The binder covers a largely helical surface of a spore coat protein from Clostridiaceae, where leucines and methionines lie among acidic side chains. Any effect on binding described here is a computed forecast, and the structures are likewise modelled rather than measured.

Target: MNTGKKITPHETFDLHELLVLKTVTATKLSAMTKLVNDEALKTIMQQDFTYAQQHIKELQNLLQSSVLAPSHIRNATSRNETVTKH

Starting binder: MRRRDRAIRELLLPLFAQVREILSIISYRAEHNFGGSPELRELLERMERHAADSEDEAKRKLE

The predicted pose of the binder on its target:
């Protein structure tokens, strides 16, 4: 599936910004849905909430598909885990 | 209390419009990212379509 496509640093910032947007929006929709009795309102909000959950998964998948980021590099530190060593 | 539905109705359209507008800004940046990921562009297009659908449905049902 991932055929060597890479996420640029600029795209990583965009993906993170999108994740924040969708997570905040989904949280607001979830809270508002619990307060609403109107079926039309509830349906609209639940449908968009479902879209948001799908988008969050897809955004997370794109972030995790970095071609150049093995797990120890993905932590974005040059020290890796030698700090604790256990 | 039962005016809570009306208050939420008034907040929902601006929320959807804000999401759509932010998506549009990020999508514009992604188009300027020469050599960027096609998967991200496809996802952004889908997210924009879904956001437009949500906003449009809210406009029709909520005015």
């Amino acid at each position: 599936m991932n055929t060597g496509k890479k996420i640029t640093p600029h795209e990583t910032f965009d993906l993170h910004e999108l994740l924040v947007l969708k997570t905040v929006t989904a949280t607001k929709l979830s809270a508002m849905t619990k307060l609403v009795n109107d079926e039309a309102l509830k349906t609209i909000m639940q449908q968009d909430f479902t879209y948001a959950q799908q988008h969050i998964k897809e955004l997370q998948n794109l972030l995790q598909s970095s071609v150049l980021a093995p797990s120890h590099i993905r932590n974005a530190t040059s020290r890796n885990e030698t700090v604790t060593k256990h | 209390m039962r005016r809570r539905d009306r208050a939420i109705r008034e907040l929902l359209l601006p929320l959807f419009a804000q999401v759509r507008e932010i998506l549009s800004i990020i999508s514009y940046r992604a188009e300027h990212n020469f050599g960027g990921s096609p998967e991200l562009r496809e996802l952004l297009e889908r997210m924009e379509r879904h956001a437009a659908d949500s906003e449009d449905e809210a406009k029709r049902k909520l005015e």

The starting minibinder, two helices joined by a loop, is the first lead. Substitutions are always in the binder, and the residues they contact are the target's.

Binder R46 pairs with E58, M47 rests on L18, H55 and L59, and H50 touches Y51 and hydrogen-bonds to H55. What follows from R to Y at position 46, M to N at position 47 and H to Y at position 50?

Prediction: The design ranks far worse, with no reliable placement on the target. Losing a salt bridge and putting a polar amide against leucines may both contribute.

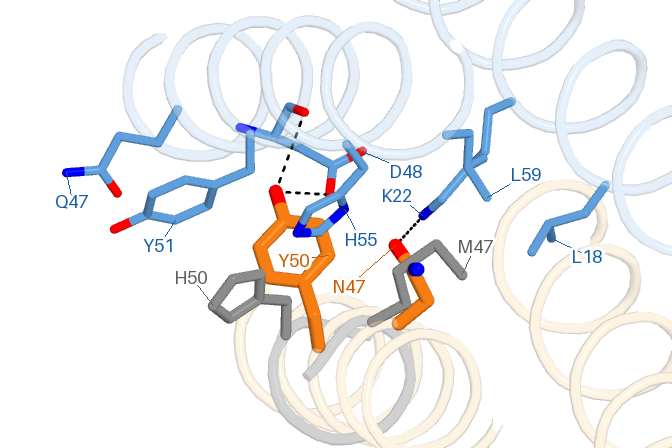
H50Y and M47N near target L18, Y51 and H55, with old side chains gray, new ones orange and target residues blue. Only one of the repeated predictions is pictured each time, with dashes for its possible hydrogen bonds; only those that persist from model to model count as bonds in the text.

How do L to D at position 12, M to F at position 47 and E to R at position 57 fare? Binder L12 contacts M45, M47 lies against L18, H55 and L59, and E57 meets I44.

Prediction: They are strongly disfavored by the calculation, and the binding mode is uncertain. Burying aspartate's charge beside methionine is one plausible cost.

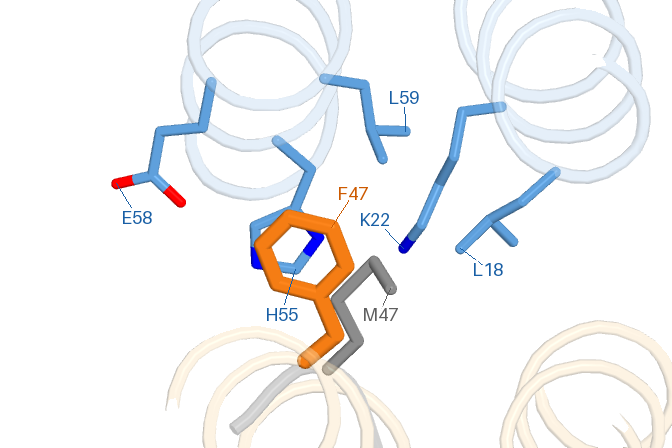
M47F near target L18, H55 and L59.

Binder I8 nestles among M32, V36 and M45, N33 hydrogen-bonds to T8, and L43 contacts E58 and L59. What about I to Q at position 8, N to D at position 33 and L to M at position 43?

Prediction: The design scores far below the current lead. Q8 hydrogen-bonds to the L35 backbone but leaves both methionines, D33 loses its hydrogen bond, and M43 trades L59 for L62. The new polar bond probably cannot replace the lost packing.

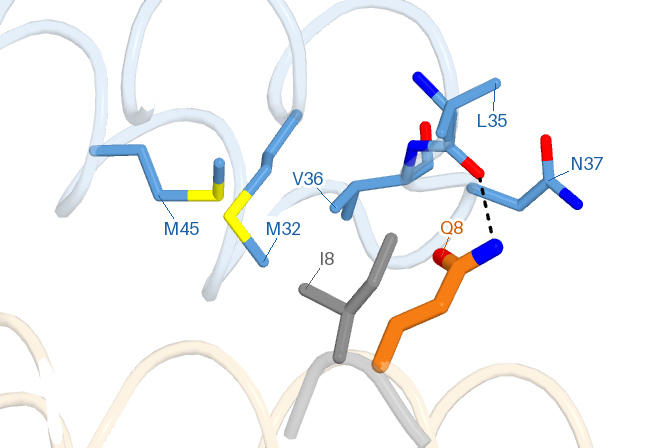
I8Q near target M32, L35, V36 and M45.

Binder R29 pairs with D14 and E17, the S37 backbone bonds to E11, and E39 touches L62. What comes of R to Q at position 29, S to H at position 37 and E to W at position 39?

Prediction: They are expected to hurt greatly. W39 reaches I7, L15 and L62, but binder L40 loses E11 and L62, H37 only grazes E11, and Q29 has no lasting partner. Removing the positive charge from an acidic patch may outweigh the tryptophan's packing.

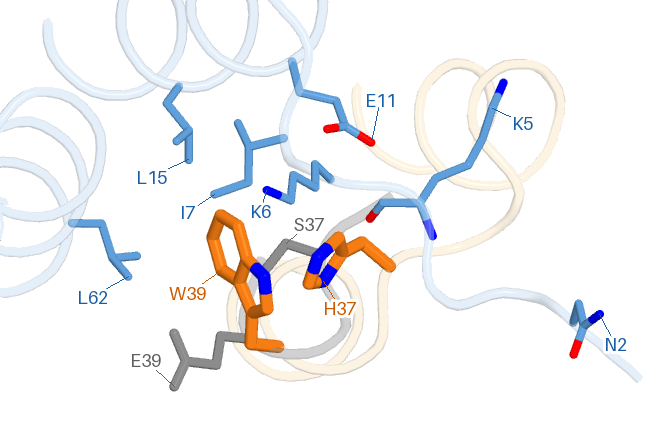
E39W and S37H near target I7, E11, L15 and L62.

At the same E11 and L62 contacts, how do S to N at position 37 and E to D at position 39 compare?

Prediction: The design ranks about level, and the lead stays. N37 keeps the E11 bond and adds contacts with K5 and I7, while D39 only brushes the target. This edge seems to tolerate modest polar swaps.

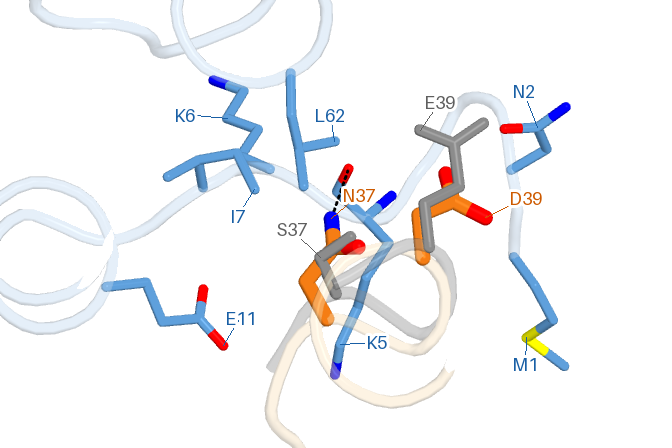
S37N and E39D near target K5, I7, E11 and L62.

Binder R9 pairs with D38 and touches L41, while H50 lies against Y51 and bonds to H55. What do R to V at position 9 and H to T at position 50 do?

Prediction: They are predicted to strengthen binding, and both enter the new lead. V9 keeps L41 and T50 keeps Y51 and H55, though the salt bridge and hydrogen bond disappear. Compact side chains may let the helices settle better, but neither substitution is tested alone.

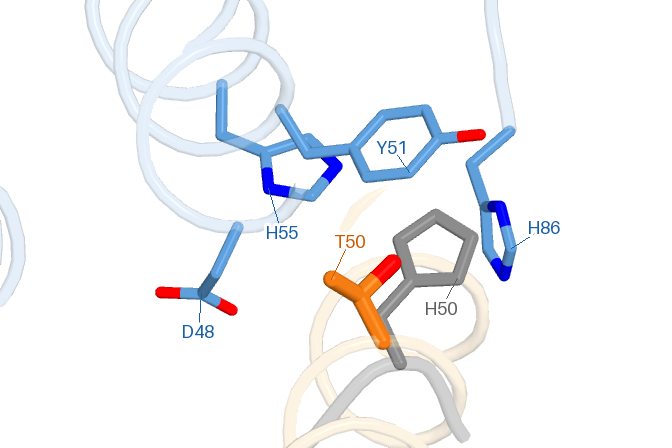
H50T near target Y51 and H55.

In the current lead, L12 contacts M32 and M45, I25 has no regular partner, and E57 touches I44. What results from L to F at position 12, I to R at position 25 and E to L at position 57?

Prediction: The design ranks far worse. F12 adds L29, R25 pairs with E17 and L57 keeps I44, while binder M47 loses L59 and K61 loses L41. These contacts do not readily explain so large a drop.

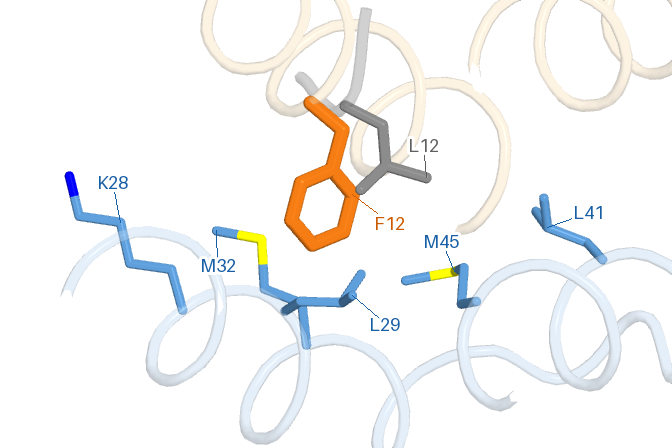
L12F near target L29, M32 and M45.

How do L to V at position 12, L to V at position 43 and R to N at position 49 fare? Binder L12 sits on M32 and M45, L43 on E58 and L59, and R49 on H86.

Prediction: The calculation shows no clear preference, so the lead is kept. V12 contacts L29 and M32, V43 contacts E58 and L62, and N49 lets go. Smaller aliphatic groups apparently suffice at both leucine sites.

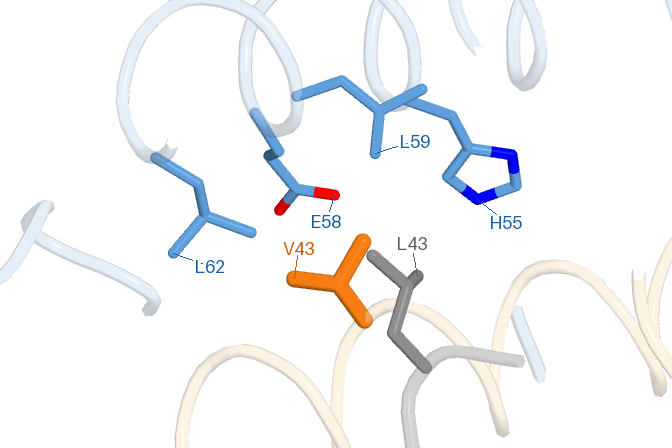
L43V near target E58, L59 and L62.

Binder R46 pairs with E58, and S54 hydrogen-bonds to D48. What about R to K at position 46 and S to F at position 54?

Prediction: The design scores about the same and is not adopted. K46 preserves the salt bridge, and F54 spreads across L29, I44, M45 and D48. That packing may be offset by the lost hydrogen bond and by binder K61 leaving I44.

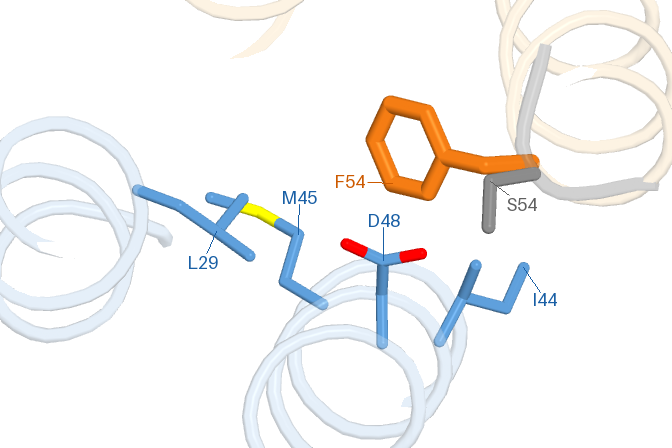
S54F near target L29, I44, M45 and D48.

Binder D5 bonds to the N37 and D38 backbone despite D38's like charge, L43 contacts E58 and L59, and T50 meets Y51 and H55. What follows from D to H at position 5, L to H at position 43 and T to N at position 50?

Prediction: They are predicted to weaken binding sharply. H5 bonds to D38 and N50 to H55, but the backbone bonds vanish, H43 touches only L62, and binder M47 loses L18. Disturbed hydrophobic packing is a likely contributor.

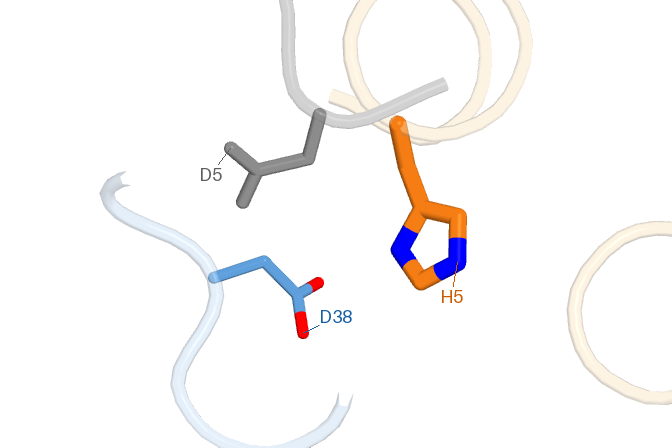
D5H near target D38, with the old binder laid onto the new pose.

Binder Q18 and I22 touch L21, and L23 touches L18. How do Q to E at position 18, I to Y at position 22 and L to S at position 23 rank?

Prediction: About even, leaving the lead unchanged. E18 and Y22 keep L21 while S23 skims L18, suggesting some latitude along this stretch.

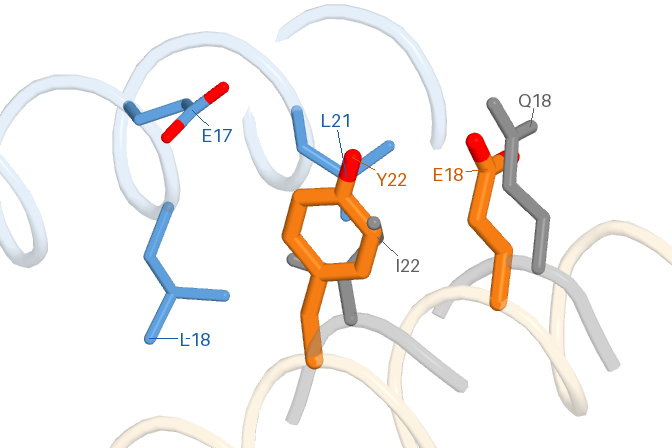
I22Y and Q18E near target E17, L18 and L21.

Binder L23 rests on L18, and P38 grazes G4. What comes of L to R at position 23 and P to T at position 38?

Prediction: They are expected to hurt. R23 only brushes L18, and T38 only brushes T3. Since serine at position 23 was tolerated, arginine's bulk and charge or the loss of proline's rigidity seem likelier causes than reduced packing.

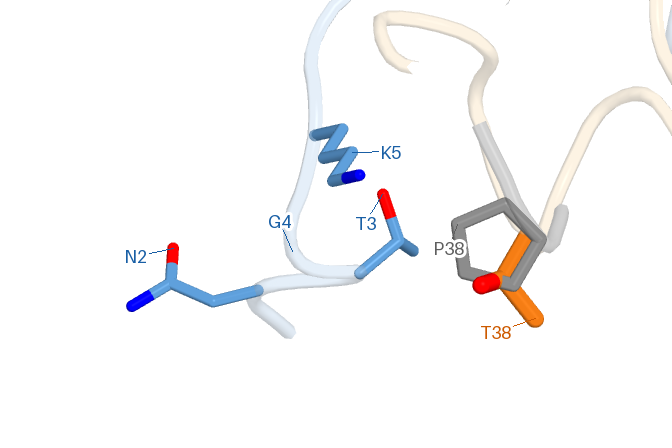
P38T near target T3 and G4.

What about L to P at position 12, F to W at position 16 and D to E at position 53? Binder L12 contacts M32 and M45, F16 contacts D48, and D53 bonds to H86.

Prediction: The design scores far below the lead, with no dependable pose. Proline cannot donate a backbone hydrogen bond and probably disrupts the first helix.

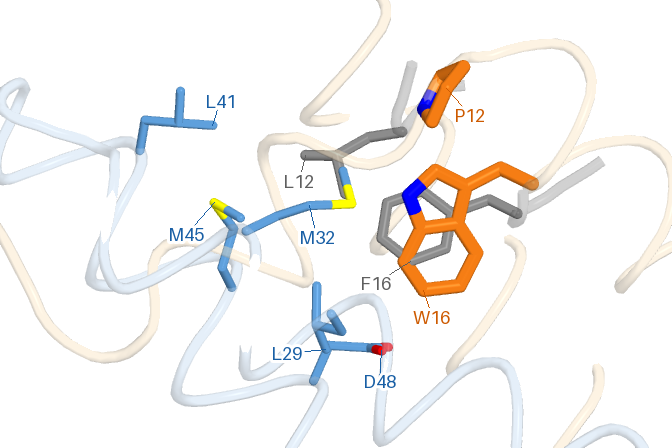
L12P and F16W near target M32, M45 and D48, with the variant laid onto the earlier pose.

Binder L11 grazes M32, and G36 grazes E11. What do L to K at position 11 and G to A at position 36 do?

Prediction: They are expected to make little difference and are not kept. Both contacts remain marginal, which may explain the tolerance.

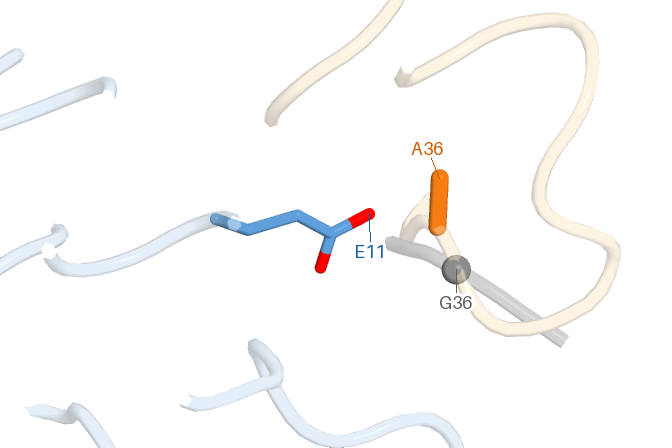
G36A near target E11.

Binder D5 bonds to the N37 and D38 backbone, while S37 and P38 skim the target's N-terminal stretch. How do D to E at position 5, S to V at position 37 and P to G at position 38 fare?

Prediction: They are disfavored by the calculation. E5 keeps the D38 bond but loses N37, V37 brushes K5, and G38 makes no lasting contact. Glutamate may be too long here, and glycine may loosen the start of the second helix.

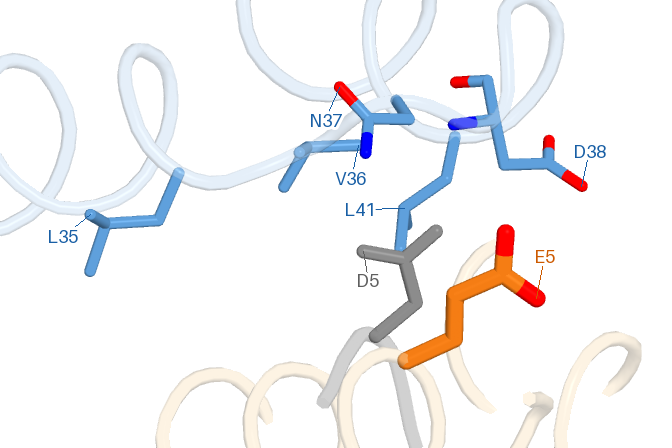
D5E near target V36, N37 and D38.

Binder L15 contacts T25 and K28, I26 contacts D14 and L18, and L43 contacts E58 and L59. What results from L to P at position 15, I to L at position 26 and L to Y at position 43?

Prediction: The design ranks far worse and cannot be placed with confidence. A mid-helix proline is the main suspect, though tyrosine may also crowd its site.

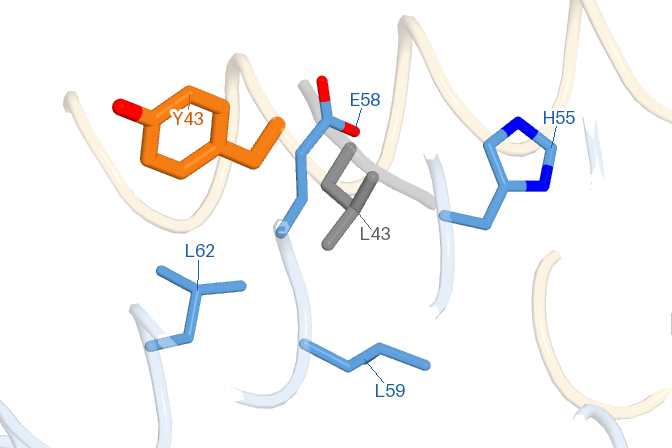
L43Y near target H55, E58, L59 and L62.

Binder I22 touches L21, L40 sits among I7, E11, L15 and L62, and S54 bonds to D48. What follows from I to L at position 22, L to M at position 40 and S to F at position 54?

Prediction: The design scores above the lead and replaces it. L22 adds E17 and L18, M40 keeps the same neighbors, and F54 covers I44, M45 and D48. Broader packing probably helps, but F54 brought no net gain alongside K46, so it cannot take the credit alone.

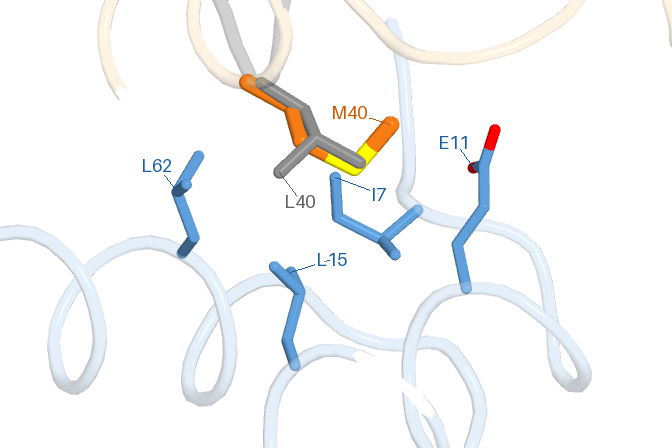
L40M near target I7, E11, L15 and L62.

This design is the best overall. It carries V9, L22, M40, T50 and F54, has a confidently modelled interface, and ranks far better than the start.

Final binder: MRRRDRAIVELLLPLFAQVRELLSIISYRAEHNFGGSPEMRELLERMERTAADFEDEAKRKLE

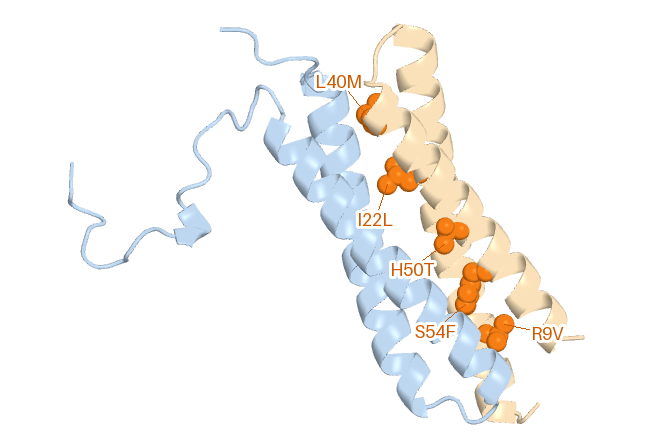
The whole final complex, with the target pale blue, the binder pale orange and side chains that differ from the start as orange spheres.

The predictions favor two intact helices with a hydrophobic face, though every inference rests on grouped substitutions. Binder positions 8, 9 and 12 suit aliphatic side chains against the target's L29, M32, V36, L41 and M45. Leucine at 22 and methionine at 40 and 47 cover the target's L15, L18, L21, L59 and L62. Leucine or valine fits at 43, compact threonine at 50 and phenylalanine at 54.

Among polar contacts, the calculation favors keeping binder D5 against the target's N37 and D38 backbone, R29 opposite D14, and arginine or lysine at 46 opposite E58. It disfavors designs with proline inside the first helix, polar groups at 8, 12 or 47, rings at 12 or 43, or the loss of binder P38.